Client: My target is a bacterial acylphosphatase, with this sequence: MKRLKLKLKIFGRVQGVFFRDHAQAKAAALALVGFVRNELDGTVYIEVEGEEEKLAQFLTWCQQGPEAAVVEKVEHQFSDQLENFSSFEIRYN

The starting binder is a nanobody: QLQLVESGGGLVQAGGSMRLSCAASRNVSINAYGWHRQAPGKQRELVAKIDPDGIYYADSVKGRFTISRDNTKNTVYLQMNSLKVEDTAVYYCAAFVKSENKLYWGQGTQVTVSS

Structure prediction before any mutation:
């Protein structure tokens, strides 16, 4: 049970479609912690930490997103440098 | 369970205006509200959303529709101006409650725009 950090940048029609809200629900269900935010360039950015297997499931979900989203691309990076977030939160600018 | 109750729908002539309301049944902190619509034979589409980052509109309604909220009444509004026949749909409100990690939906209210 290796704990990792996963960084994600999600491209497409992904803002204003409840992406962050659904991501929080999904992360909580997988016992993952971190944050999600909208970026000025129109993307959704996520940092998420937890068990590697659960992170892989989360990444798979991000490829599809919620029903109203159109995900065109997901860039991702795994890291073993943990920030150790206490919960998964939606960040607003 | 949180209930969302839409009101204000009905029949209106093209070029007219209508205001929809959606009231939450409990006093809870709602992080985001949205209005969706579903026209006959079409998929439900997001029309407007309000959250702490701002307000989002579908291109088809920009400049004509305005979303607003009144936190003291736990209510979200959709002001619809310059209505067109293609705005005819069932309108649904949605609310995200962060403390419950849950998105709630209303029952819908019919808006019919006649020519």
């Amino acid at each position: 049970m290796k704990r990792l950090k996963l960084k994600l940048k999600i491209f497409g029609r992904v803002q204003g479609v409840f992406f962050r809200d659904h991501a929080q629900a999904k992360a909580a269900a997988l016992a993952l912690v971190g944050f999600v935010r909208n970026e000025l360039d129109g993307t959704v950015y996520i940092e998420v930490e937890g068990e590697e297997e659960k992170l892989a499931q989360f990444l798979t979900w991000c490829q599809q997103g919620p029903e109203a989203a159109v995900v065109e691309k997901v860039e991702h990076q795994f890291s073993d440098q943990l920030e150790n977030f206490s919960s998964f939160e939606i960040r607003y600018n | 369970q949180l209930q969302l109750v839409e009101s204000g729908g009905g029949l209106v002539q093209a070029g007219g205006s209508m205001r929809l309301s959606c009231a939450a049944s409990r006093n809870v902190s709602i992080n985001a509200y949205g209005w969706h619509r579903q026209a006959p034979g079409k998929q439900r589409e997001l029309v407007a959303k309000i959250d702490p980052d701002g307000i989002y509109y579908a291109d088809s309604v920009k400049g004509r529709f305005t979303i607003s909220r009144d936190n003291t009444k736990n209510t979200v509004y959709l002001q619809m101006n310059s209505l067109k026949v293609e705005d005819t749909a069932v309108y649904y409100c949605a609310a995200f409650v962060k403390s419950e990690n849950k998105l709630y939906w209303g029952q819908g209210t019919q808006v019919t725009v006649s020519s």

Where does it sit?

Consultant: On a surface that includes target loop residues G16, F18 and Y92 and a helix carrying R20, D21, Q24 and A25. Numbering is sequential along each chain, not by an antibody scheme. Structures and binding outcomes alike are computed estimates, and none has been measured. Each variant is compared with the reference, the best design so far.

Client: Binder G34, in CDR1, just grazes target F18. Does G34N make this a weaker binder?

Consultant: Yes, it is predicted to be much weaker. No reliable pose emerges. Glycine has no side chain, so there may be no room here for asparagine.

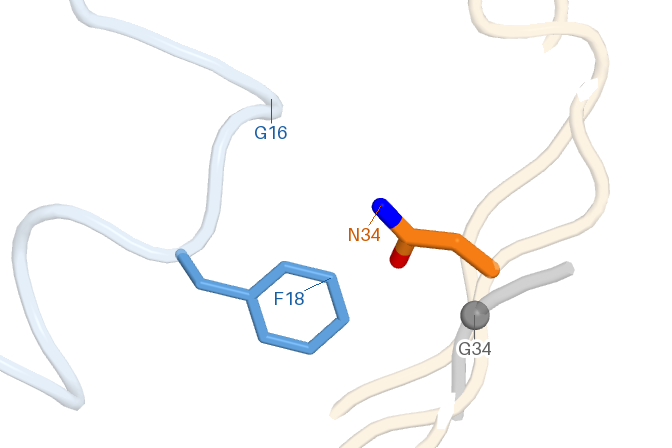
G34N with target G16 and F18, showing the old side chain in gray, the new in orange and target residues in blue. Dashes in these pictures mark polar contacts in a single prediction; the text goes by what most predictions agree on, which may be fewer bonds.

Client: Binder A32, also in CDR1, lightly brushes target F18 and D21. What happens to binding with A32P?

Consultant: It likely falls sharply. The binder's placement becomes uncertain, perhaps because proline restricts the loop's backbone.

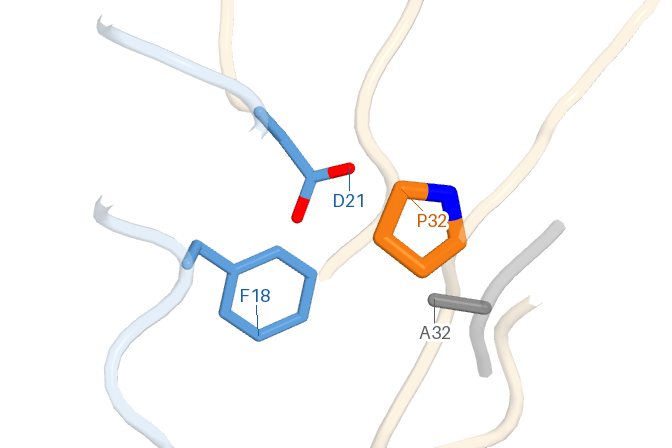
A32P with target F18 and D21.

Client: Binder Y56, in CDR2, has no consistent target contact. Say whether Y56N raises binding.

Consultant: It doesn't; predicted binding is far lower. There is no dependable pose, and the starting contacts don't explain the loss.

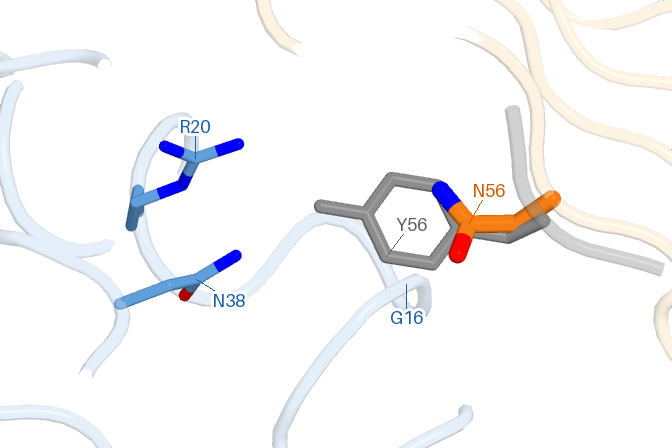
Y56N with target G16, R20 and N38.

Client: Binder K49, in CDR2, rests against target F18 and forms a salt bridge with D21, close to the target's positive R20. Should K49R bind worse than the reference?

Consultant: Yes, it is expected to be far worse, with no convincing pose. Arginine keeps the charge, so lysine's slimmer shape may matter too.

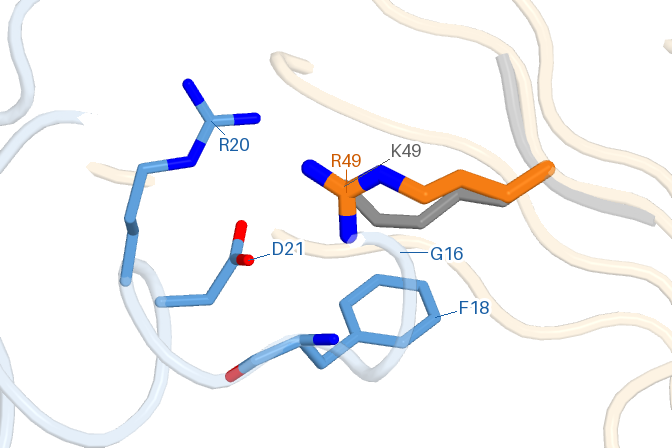
K49R laid onto the reference pose, with target G16, F18, R20 and D21.

Client: Predict which way affinity shifts when K49W replaces that same salt-bridging lysine.

Consultant: Downward; it likely drops steeply, and the pose is again unresolved. Tryptophan cannot form the salt bridge with target D21 and, like arginine, may be too bulky.

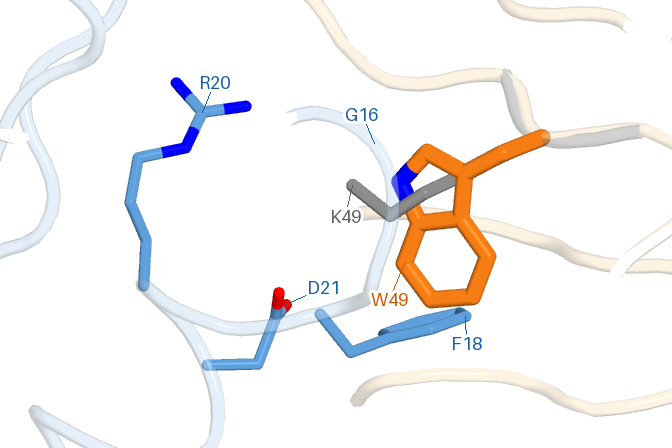
K49W laid onto the reference pose, with target G16, F18, R20 and D21.

Client: Back at binder A32, on the edge of target F18 and D21, does A32I weaken binding?

Consultant: Yes, greatly, according to the prediction. No trustworthy pose results. Taken with proline, this suggests the position suits a small residue.

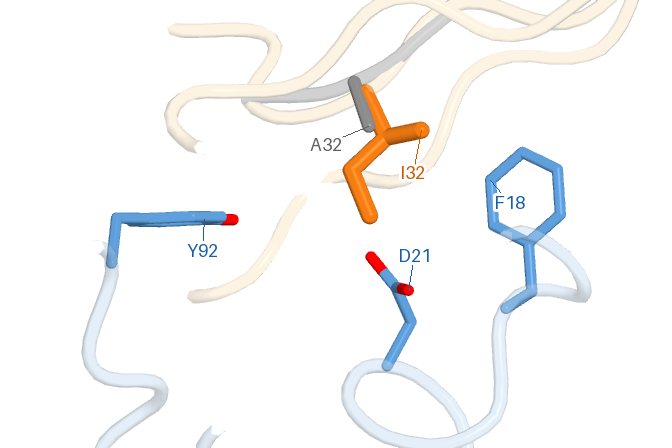
A32I laid onto the reference pose, with target F18, D21 and Y92.

Client: Binder N101, in CDR3, lies against target A25. What happens with N101Y?

Consultant: Binding likely goes down. The pose is too uncertain to read, but a large ring may fit poorly against the target helix.

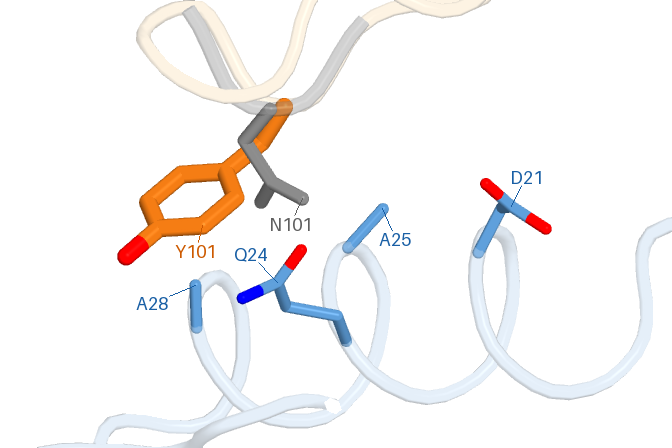
N101Y with target D21, Q24, A25 and A28.

Client: Say whether Y56G, removing the tyrosine that lacks a steady target partner, raises binding.

Consultant: It doesn't; it is predicted to lower it, leaving no clear pose. Since asparagine also loses, the ring may help support CDR2.

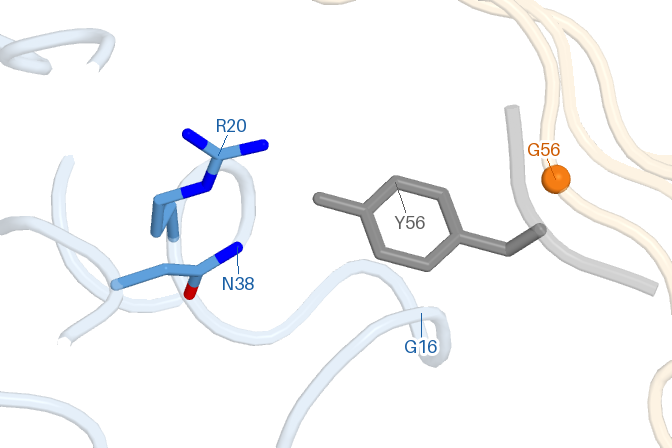
Y56G with target G16, R20 and N38.

Client: Binder A94, at the base of CDR3, only just reaches target F18. Should A94L bind worse than the reference?

Consultant: No, it is predicted to bind far better. L94 packs against target F18, plausibly filling a hydrophobic gap that alanine leaves open. Binder L46 also meets that ring, binder R44 gains a salt bridge with target E67, and binder F96 reaches target Q24, while binder N101 leaves target A25. The A94L variant becomes the reference.

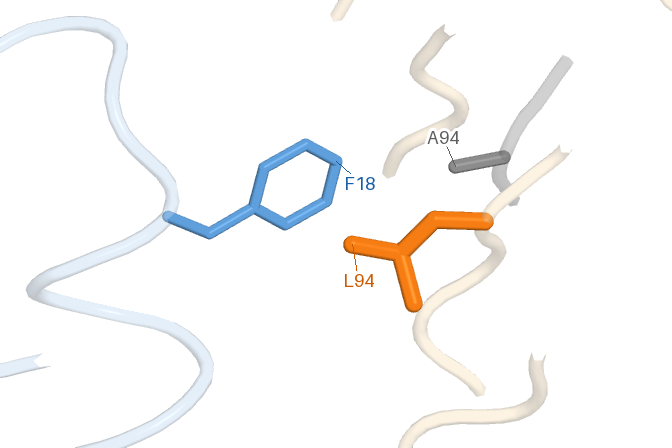
A94L with target F18.

Client: Binder G54, in CDR2, makes no lasting target contact. Predict how adding G54N shifts affinity.

Consultant: Downward, likely by a lot. N54 touches target Y92, but binder D51 loses that contact, binder F96 loses target I90, and binder L103 loses target D21. The turn may need glycine's flexibility.

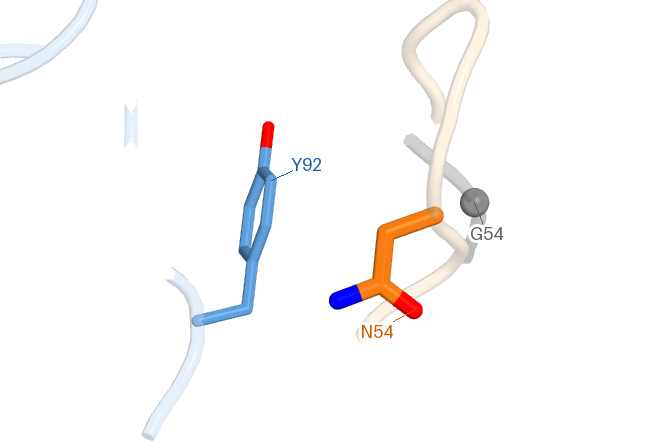
G54N with target Y92, the reference binder laid onto the new pose.

Client: In this reference, binder D53 forms a salt bridge with target R20, leans on Y92 and hydrogen-bonds to the N93 backbone. Does D53Y make a weaker binder?

Consultant: Yes, much weaker in the prediction. Y53 hydrogen-bonds to target Q24 and lies against I90 and Y92, but the pose shifts. Binder H36 and L46 move from target F18 to G16, binder R44 loses target E67, and binder D51 approaches the like charge of target D21. The new contacts apparently cannot repay the lost salt bridges and packing.

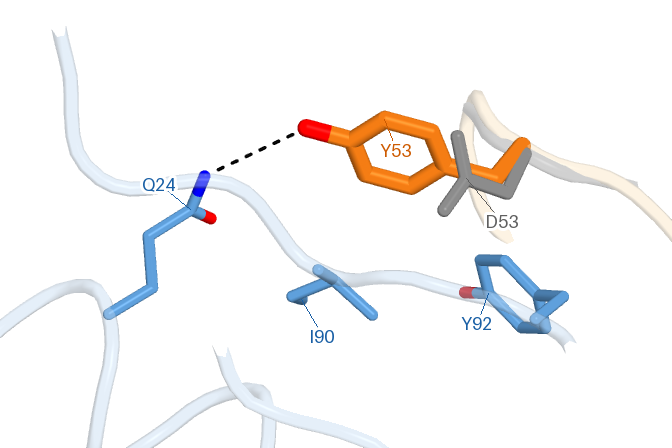
D53Y with target Q24, I90 and Y92, the reference binder laid onto the new pose.

Client: Binder N101 now hydrogen-bonds to target Q24 and touches A28. What happens with N101F?

Consultant: Binding likely goes down. F101 covers target Q24, A25 and A28 but gives up the hydrogen bond. Binder L46 gains target V17, while binder F96 and L103 lose target I90 and D21, respectively. As with tyrosine, a ring may disturb how CDR3 sits.

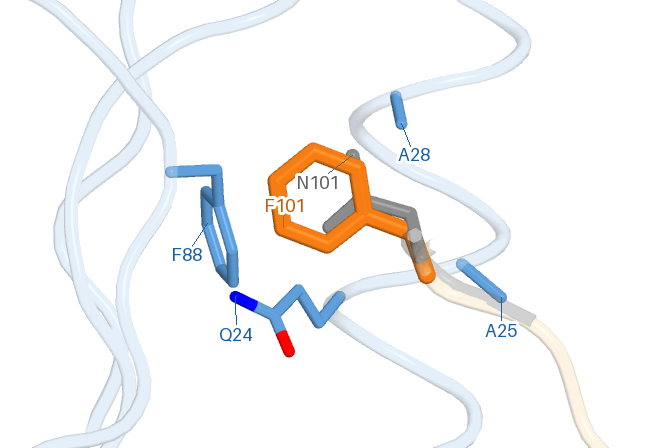
N101F with target Q24, A25, A28 and F88.

Client: Binder K49 currently contacts target G16 and F18 and still pairs with D21 near R20. Say whether K49L raises binding.

Consultant: It doesn't; a large drop is expected. L49 keeps target F18 but loses the salt bridge. Binder L46 gains target V17, yet binder H36, F96 and L103 lose target F18, D21 and I90 between them. All three replacements suggest that lysine's charge and shape are needed together, despite target R20 nearby.

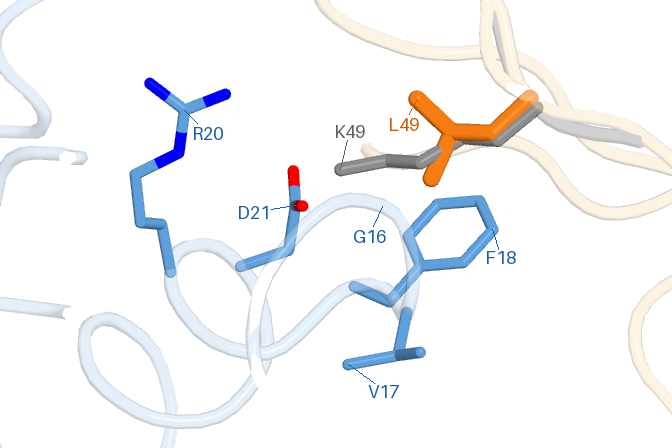
K49L with target G16, V17, F18, R20 and D21.

Client: N101Q lengthens the amide side chain that meets target Q24 and A28. Should it bind worse than the reference?

Consultant: Yes, it is predicted to be worse. Q101 touches both, but hydrogen-bonds to the backbone of target F88 instead of to Q24. With the aromatic variants, this points to asparagine's compact size fitting best.

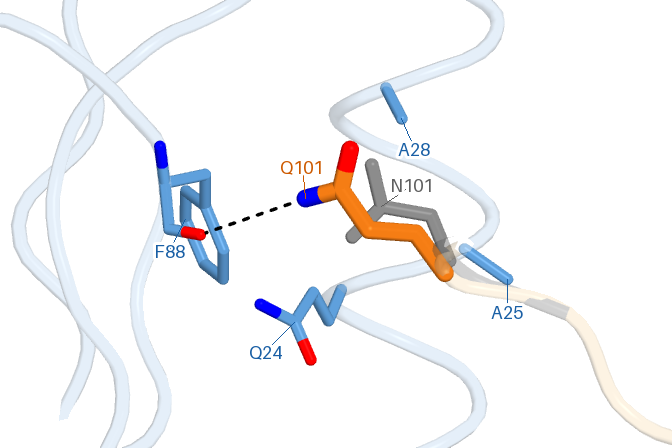
N101Q with target Q24, A25, A28 and F88.

Client: Binder Y56 now rests on target G16. Predict the direction in which Y56D shifts affinity.

Consultant: Downward; it likely drops a long way. D56 still touches target G16 and binder L46 gains target V17, but binder D51 loses target Y92. That again fits a role for the ring in supporting CDR2.

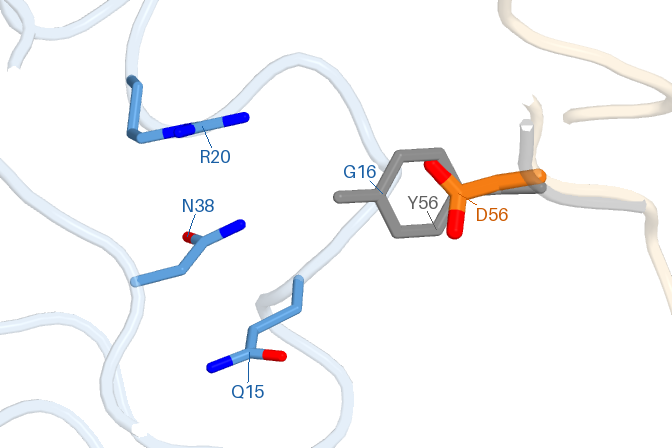
Y56D with target Q15, G16, R20 and N38.

Client: Binder Y33, in CDR1, has only glancing contact with target F18. Does Y33V make a weaker binder?

Consultant: Not weaker; it is predicted to be stronger, in fact. V33 likewise only skims target F18, and binder L103 loses its contact with that ring, so the contacts don't explain the gain. Y33V is carried forward.

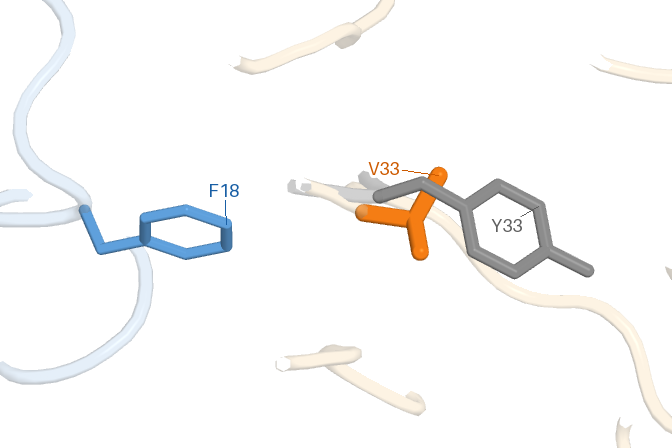
Y33V with target F18.

Client: Which design comes out best overall?

Consultant: Y33V+A94L, which has a confidently modelled interface and is predicted to bind far better than the start: QLQLVESGGGLVQAGGSMRLSCAASRNVSINAVGWHRQAPGKQRELVAKIDPDGIYYADSVKGRFTISRDNTKNTVYLQMNSLKVEDTAVYYCLAFVKSENKLYWGQGTQVTVSS

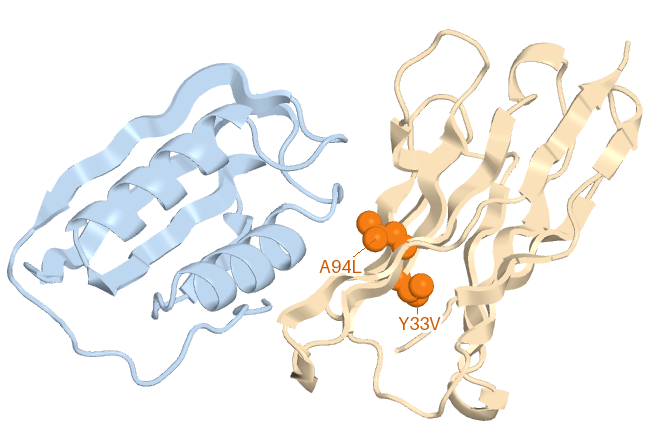
The whole final complex, with the target pale blue, the binder pale orange and the Y33V+A94L side chains as orange spheres.

Client: What does this target want from a binder?

Consultant: The predictions favor enclosing target F18 with binder H36, L46, K49 and a hydrophobic leucine at 94. Around that core they favor complementary charges, pairing binder K49 with target D21, binder D51 and D53 with target R20, binder R44 with target E67, and binder K98 with target E89. Along the target helix, binder F96 and L103 provide packing, and the short amide of binder N101 hydrogen-bonds to target Q24.

Elsewhere in the binder, they favor small residues at 32 and 34, valine over tyrosine at 33, glycine at 54 and tyrosine at 56. They disfavor replacing K49, enlarging N101 or trading the charge of D53 for a ring, even when the new side chain touches more of the target.